Target, a TonB C-terminal domain-containing protein: MKNFTIIASLFLLVGCTIGHKQTTPVQVTDTKITSEAEKYKKQYQKKIYKIWDIPKSSTGMSASVKVFLTDSGEIEQIIFLDKEEQKFKTSIEKAIWRASPFVLPSNPESRKQARKFNMKFQAK

Starting binder, a nanobody (VHH): QLQLVESGGGLVQAGGSLRLSCTASGSTGNMGWFRQGPGKEREFVAVILSSDGDTYYVDSVKGRFTISRDNAKNTLYLQMNSLKSEDTAVYYCAAAGPGKSNFAYWGKGTRVTVSS

Predicted structure:
Amino acid sequence: MKNFTIIASLFLLVGCTIGHKQTTPVQVTDTKITSEAEKYKKQYQKKIYKIWDIPKSSTGMSASVKVFLTDSGEIEQIIFLDKEEQKFKTSIEKAIWRASPFVLPSNPESRKQARKFNMKFQAK
Amino acid sequence: QLQLVESGGGLVQAGGSLRLSCTASGSTGNMGWFRQGPGKEREFVAVILSSDGDTYYVDSVKGRFTISRDNAKNTLYLQMNSLKSEDTAVYYCAAAGPGKSNFAYWGKGTRVTVSS
Repeated sequence: MKNFTIIASLFLLVGCTIGHKQTTPVQVTDTKITSEAEKYKKQYQKKIYKIWDIPKSSTGMSASVKVFLTDSGEIEQIIFLDKEEQKFKTSIEKAIWRASPFVLPSNPESRKQARKFNMKFQAK
Repeated sequence: QLQLVESGGGLVQAGGSLRLSCTASGSTGNMGWFRQGPGKEREFVAVILSSDGDTYYVDSVKGRFTISRDNAKNTLYLQMNSLKSEDTAVYYCAAAGPGKSNFAYWGKGTRVTVSS
């Protein structure tokens, strides 16, 4: 008897796939959701940085940007958190648009987080 | 050309509240608030997305400011509570055109002064 329970699988054997869906999926914690979303955001940031054409006149400039994606991974909004020189700003906008669309996580909660990401751009 | 007109600025004591309004002359996409404090560059405050009404705030105003819009009136609001002297700024309404993601339209601003 106990051995079955001790299998620790707790497989919820008691046939718990039943009604309750007691075999309810392992709860995805906030930490796991956040880790998955951050993985996708890092991929977006890498993609954008790879194609960013840094204007020669922008050396020493930096920008903090918030990007919002649609549920299909298209650009919904780009926000510059501070005022930026126009050529520098335009180069960043072009990089973000050319990198779109972005692949989103399939998990709905991870998707919601991955649709919003920050970036810092620094022209060295 | 889409026009944005802000109102509701004024002088208020620290800890007080103000509600800013911004009326658009026509349809907009996303809308937001920016501010420019004395001797500072203009900075982002809040945005409301036209797609789903989701909102985002700069950390310094989170929990104190609430952005909202009334689509029937083409009006954007910023409820500002628990005001601090650091909130002193000219506040600008901004909008993207429908289906656009750039804030191409800006109001003239409304001044908020928070006295200590």

The site centers on target strands that carry hydrophobic Phe68 and Ile79 among polar Lys66, Glu76, Gln77 and Lys116. Helices contribute Glu93, Trp97 and Arg115, and a loop adds Leu81 through Lys83. At the start, binder Phe44, Val47, Leu49, Tyr56 and Phe103 cover the hydrophobic patch, while binder Asp52 and Asp54 pair with target Arg115 and Lys116.

Numbering runs sequentially along each chain, without an antibody scheme. Every structure and outcome here reflects a computed view of the interface, and none is a laboratory measurement.

## Design 1: L49F and D52G

With L49F and D52G together, the design scores below the start. Binder Phe49 keeps leucine's contacts with target Phe68 and Glu76 and adds Gln77. Gly52 gives up the salt bridge to target Arg115, and binder Asp54 loses its bridge to target Lys116. The lost charge pairs may explain the drop, but the two replacements cannot be judged separately.

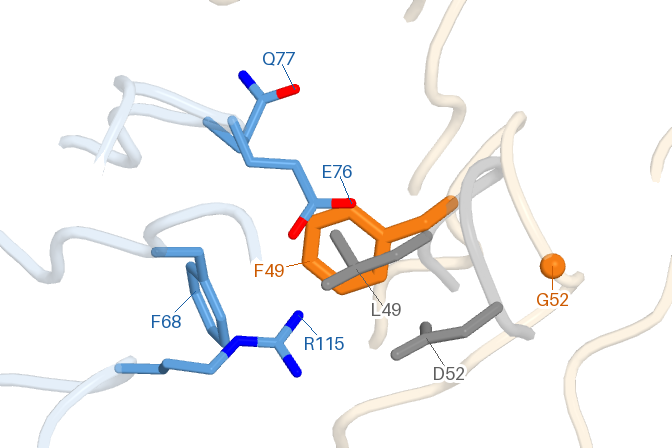
L49F and D52G near target Phe68, Glu76, Gln77 and Arg115, with old side chains gray, new ones orange and target residues blue. These views use one predicted model apiece and draw its polar contacts as dashes; some don't hold up in repeat predictions, and the text doesn't count them.

## Design 2: Y56H

Y56H is disfavored by the calculation. Like tyrosine, binder His56 rests against target Lys66 and Phe68, and it adds a hydrogen bond to that lysine. The bond apparently does not make up for replacing the larger ring.

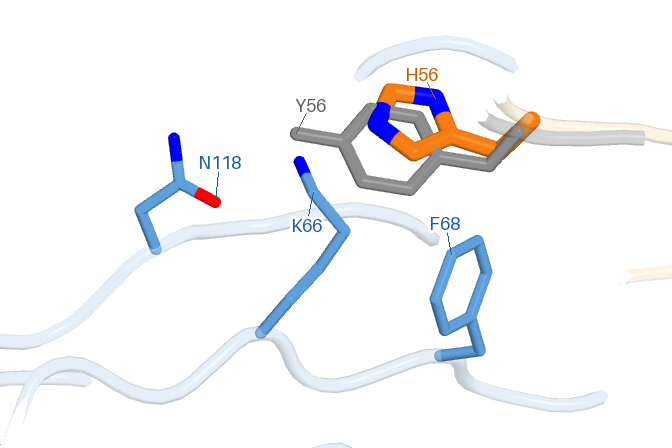
Y56H beside target Lys66, Phe68 and Asn118.

## Design 3: V47F

V47F is predicted to be very damaging. Binder Val47 touches target Ile79, whereas phenylalanine also reaches target Phe68 and Gln77. More contact is no help here, perhaps because the ring crowds a space suited to a small branched side chain.

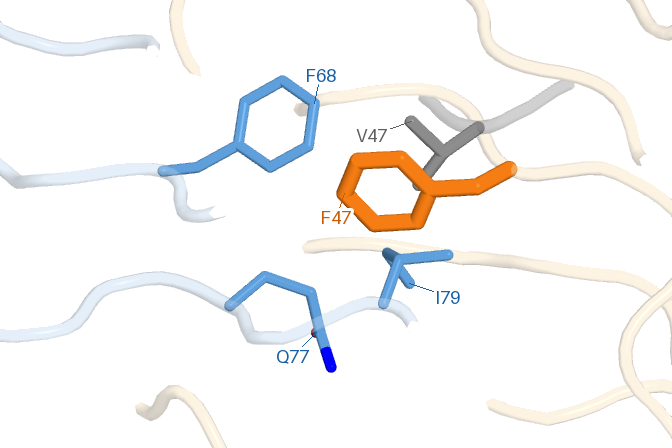
V47F with target Phe68, Gln77 and Ile79.

## Design 4: S101W

S101W is predicted to boost binding. Binder Ser101 lies against target Glu76, while tryptophan instead spreads over target Ile75, Gln77, Ile78 and Glu93, keeping the backbone hydrogen bond to Gln77. The indole plausibly buries nonpolar surface that serine cannot reach. Although binder Asn30 loses a hydrogen bond to target Gln77, this becomes the best design so far, and Trp101 carries forward.

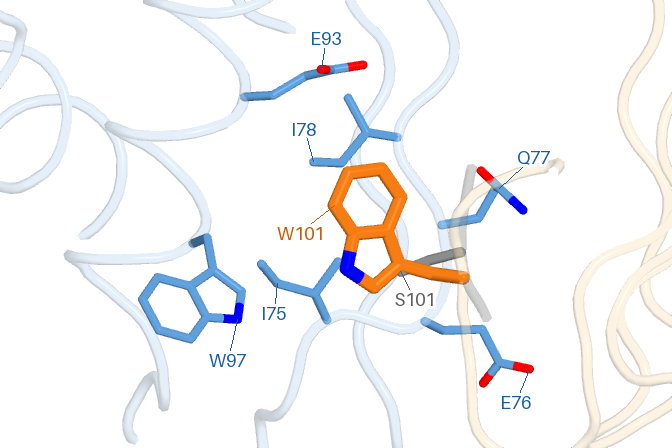
S101W among target Ile75, Gln77, Ile78, Glu93 and Trp97.

## Design 5: L49P

L49P scores far below the best design so far. Binder Leu49 sits against target Phe68, Glu76 and Gln77, but the proline variant cannot be placed reliably, so its contacts are unknown. Proline lacks a backbone NH and may distort the binder's strand.

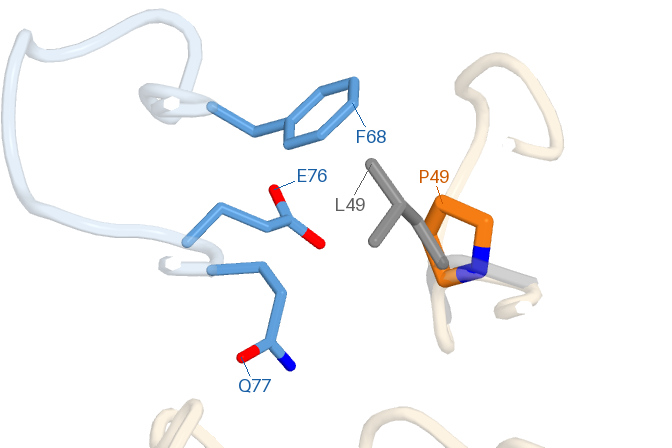
L49P laid onto the earlier design's pose, near target Phe68, Glu76 and Gln77.

## Design 6: F103Y

The calculation disfavors F103Y. Binder Phe103 touches target Gln77 and Ile79. Tyrosine stays against Gln77 and hydrogen-bonds to it, but leaves Ile79, which suggests that the hydrophobic contact is worth more than the new polar one.

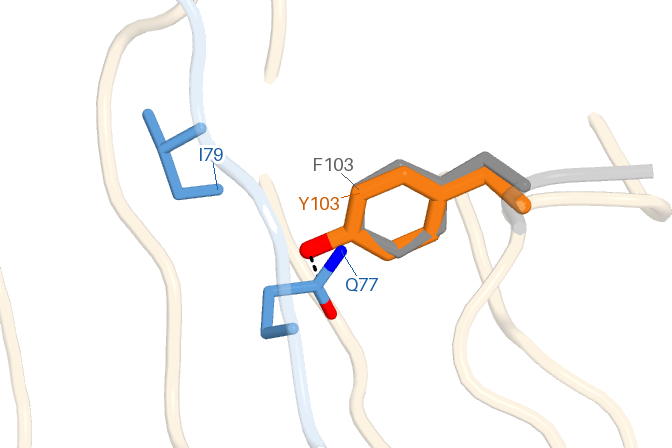
F103Y beside target Gln77 and Ile79.

## Design 7: L49H

L49H is predicted to diminish binding sharply. Histidine meets the same target residues as leucine, Phe68, Glu76 and Gln77, and binder Asn30 even gains hydrogen bonds to the latter two. These contacts do not explain the loss, though a polar ring may fit less well than an aliphatic side chain.

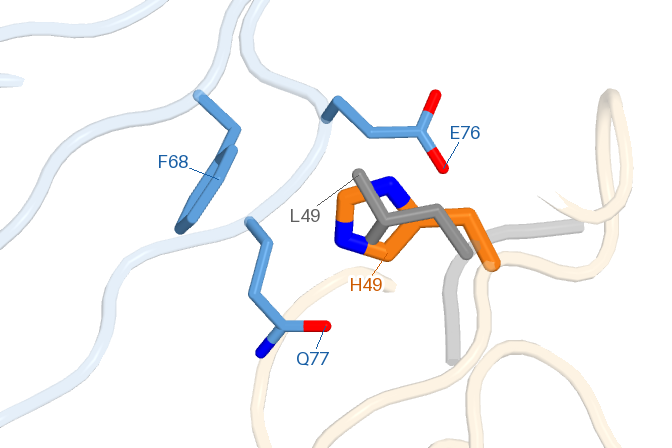
L49H with target Phe68, Glu76 and Gln77.

## Design 8: L49W

L49W is strongly disfavored by the calculation. No dependable model of the complex emerges to compare with leucine's fit against target Phe68, Glu76 and Gln77. Taken with the other replacements at binder position 49, this suggests that leucine's size and shape matter along with its hydrophobicity.

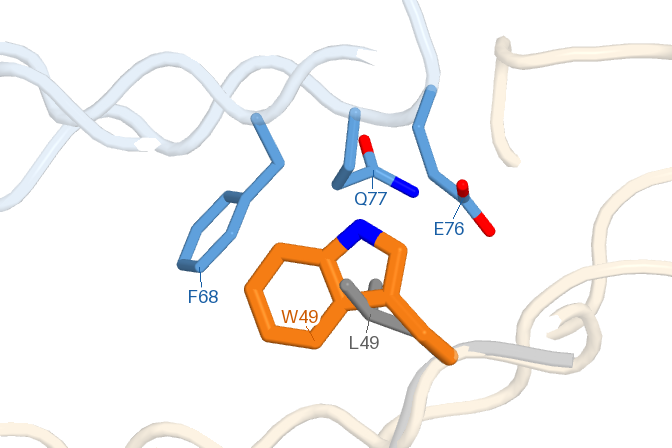
L49W overlaid on the earlier design's pose, near target Phe68, Glu76 and Gln77.

## Design 9: Y56M

With Y56M, the design scores far below the best design so far. Binder Tyr56 contacts target Lys66, Phe68 and Leu81, and methionine exchanges Leu81 for Lys116. Binder Trp101 also slips off target Ile75. A flexible, uncharged chain may be a poor partner for this lysine-flanked surface.

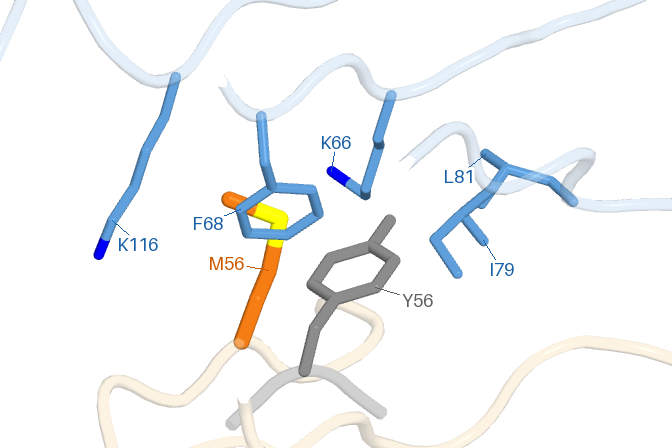
Y56M among target Lys66, Phe68, Ile79, Leu81 and Lys116.

## Design 10: S50R and N102R

The pair S50R and N102R is predicted to be advantageous. Binder residue 50 only grazes target Glu76, whether serine or arginine. Binder Asn102 has no consistent partner, while Arg102 forms a salt bridge with target Glu93. That bridge is a visible difference, but neither replacement is tested alone. Both join Trp101 in the best design so far.

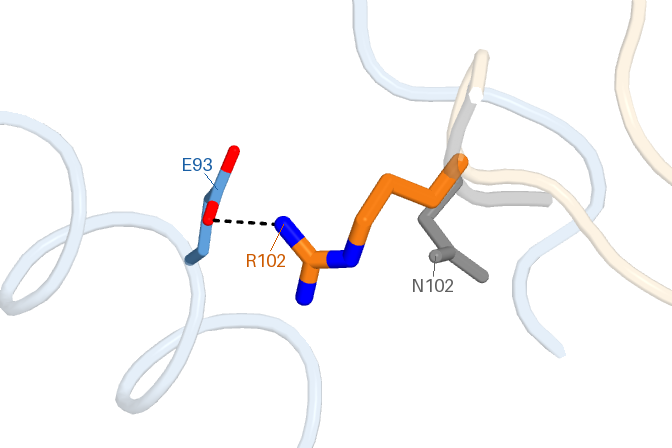
N102R with target Glu93.

## Design 11: D54S and W101S

Combining D54S and W101S is predicted to be very damaging. Binder Ser54 only brushes target Lys116, where aspartate makes a salt bridge. Binder Ser101 keeps the backbone hydrogen bond to target Gln77 but loses tryptophan's contacts with Ile75, Ile78 and Glu93. Either loss could contribute.

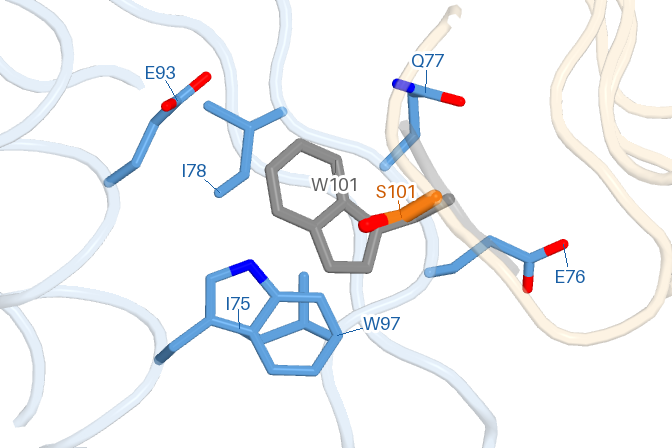
W101S, from the double replacement, near target Ile75, Gln77, Ile78 and Glu93.

## Design 12: W101S

W101S alone scores below the best design so far. Again the contacts with target Ile75, Ile78 and Glu93 disappear while the backbone bond survives, supporting a role for the large ring. The drop is milder than in design 11, which implies that binder Asp54 also matters, probably through its pairing with target Lys116.

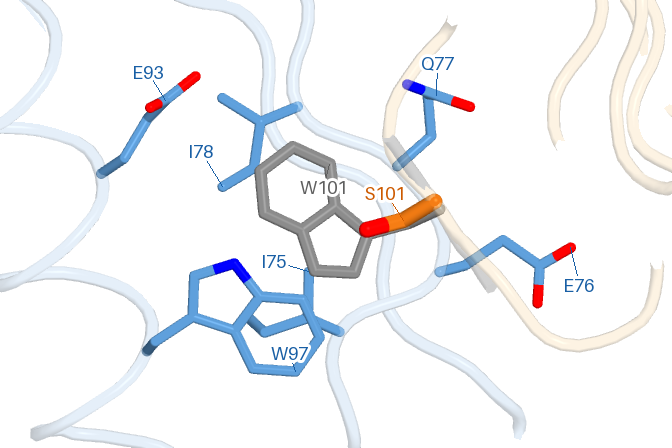
W101S with target Ile75, Gln77, Ile78, Glu93 and Trp97.

## Design 13: W101M

W101M is predicted to diminish binding. Methionine lies along target Ile75, Gln77 and Ile78 and retains the backbone hydrogen bond. It misses target Glu93, however, which also loses its salt bridge with binder Arg102. Tryptophan's broad, rigid ring may be better at spanning strand and helix.

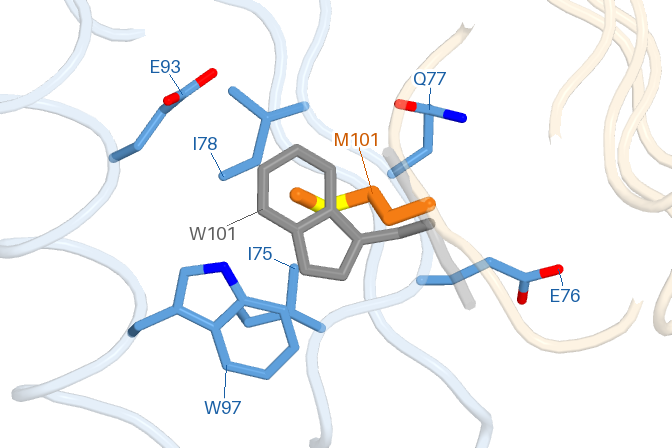
W101M near target Ile75, Gln77, Ile78 and Glu93.

## Design 14: N30R

The calculation strongly disfavors N30R. Binder Asn30 hydrogen-bonds to the backbone of target Glu76, and the arginine variant has no trustworthy placement. A long, charged side chain may not fit where a short amide approaches the target's main chain.

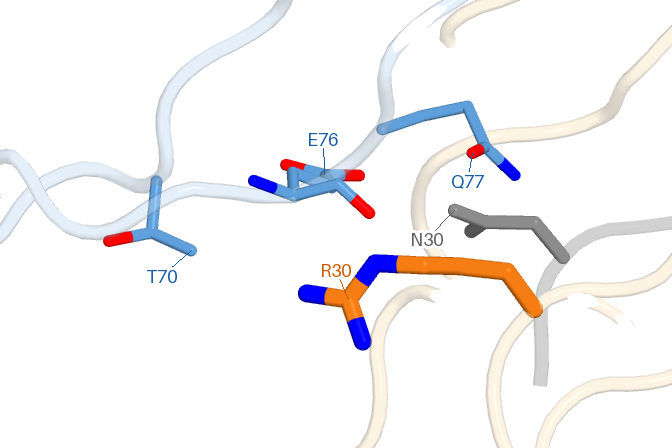
N30R near target Thr70, Glu76 and Gln77.

## Design 15: Y56D

Y56D scores above the best design so far. Binder Asp56 gives up tyrosine's contact with target Leu81, stays against Lys66 and Phe68, and forms a salt bridge with Lys66. Binder Phe44 now touches that lysine too and recovers a backbone hydrogen bond with target Leu81.

Charge pairing, which histidine and methionine cannot offer a lysine, is a likely reason for the gain. It comes even though binder Glu43 approaches the like-charged target Asp82 and binder Trp101 leaves target Ile75. Asp56 carries forward.

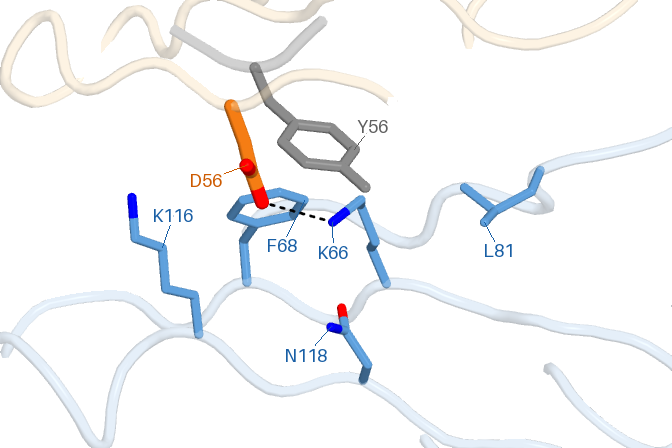
Y56D among target Lys66, Phe68, Leu81, Lys116 and Asn118.

## Design 16: D56Q and R102H

Together, D56Q and R102H are predicted to diminish binding greatly. Binder Gln56 still touches target Lys66 and Phe68 but makes no salt bridge, and binder His102 offers target Glu93 a hydrogen bond in place of arginine's bridge. Binder Phe44 also loses its contact with target Lys66 and its backbone bond to Leu81. Neutral polar groups seem to be poor substitutes for the charges, though each replacement's share is unknown.

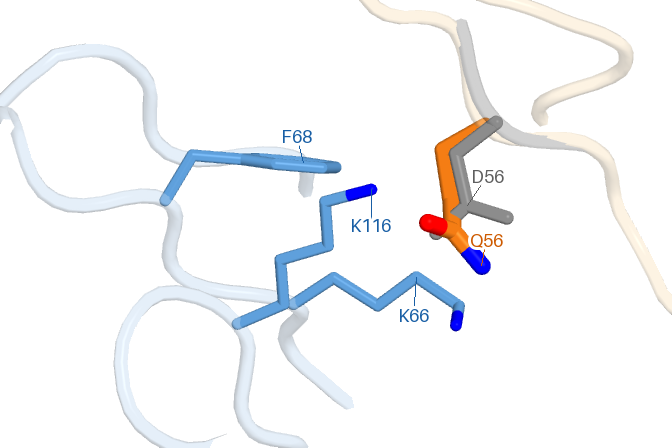
D56Q with the old binder laid onto the new pose, near target Lys66, Phe68 and Lys116.

## The resulting design

The best overall is design 15, which carries S50R, Y56D, S101W and N102R. It scores far above the start, and its interface is predicted with confidence.

Sequence: QLQLVESGGGLVQAGGSLRLSCTASGSTGNMGWFRQGPGKEREFVAVILRSDGDTDYVDSVKGRFTISRDNAKNTLYLQMNSLKSEDTAVYYCAAAGPGKWRFAYWGKGTRVTVSS

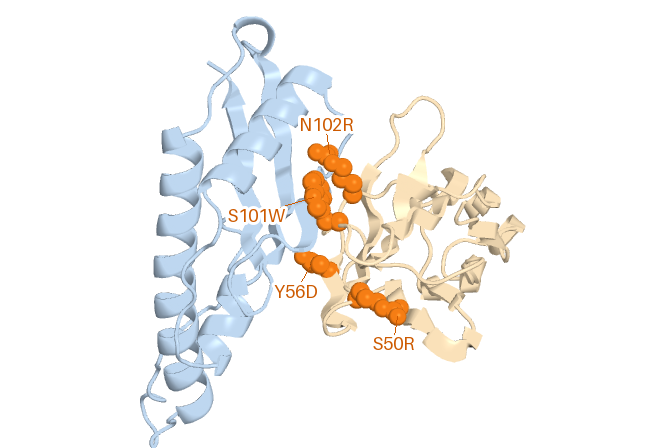
The whole complex, with the target pale blue, the binder pale orange and side chains that differ from the start as orange spheres.

## What this target wants

The predictions favor a closely fitted hydrophobic center, with binder Phe44, Val47, Leu49 and Phe103 covering target Phe68, Ile79 and Leu81. Positions 47 and 49 do best with modest aliphatic side chains, and 103 with a ring lacking a hydroxyl. Bulk is favored at binder position 101, where tryptophan reaches from target Gln77 and Ile78 to Glu93 and Trp97.

Around that center, the models favor complementary charges. Binder Asp52, Asp54 and Asp56 face target Arg115, Lys116 and Lys66, respectively, and binder Arg102 faces target Glu93. The evidence is most direct at 56, since 52, 54 and 102 change only alongside other positions. Binder Asn30 supplies a short polar link to the target backbone.

The calculations argue against phenylalanine at binder position 47, proline or aromatic rings at 49, arginine at 30, smaller side chains at 101, and removing the salt bridges. An extra contact or hydrogen bond does not by itself bring stronger predicted binding.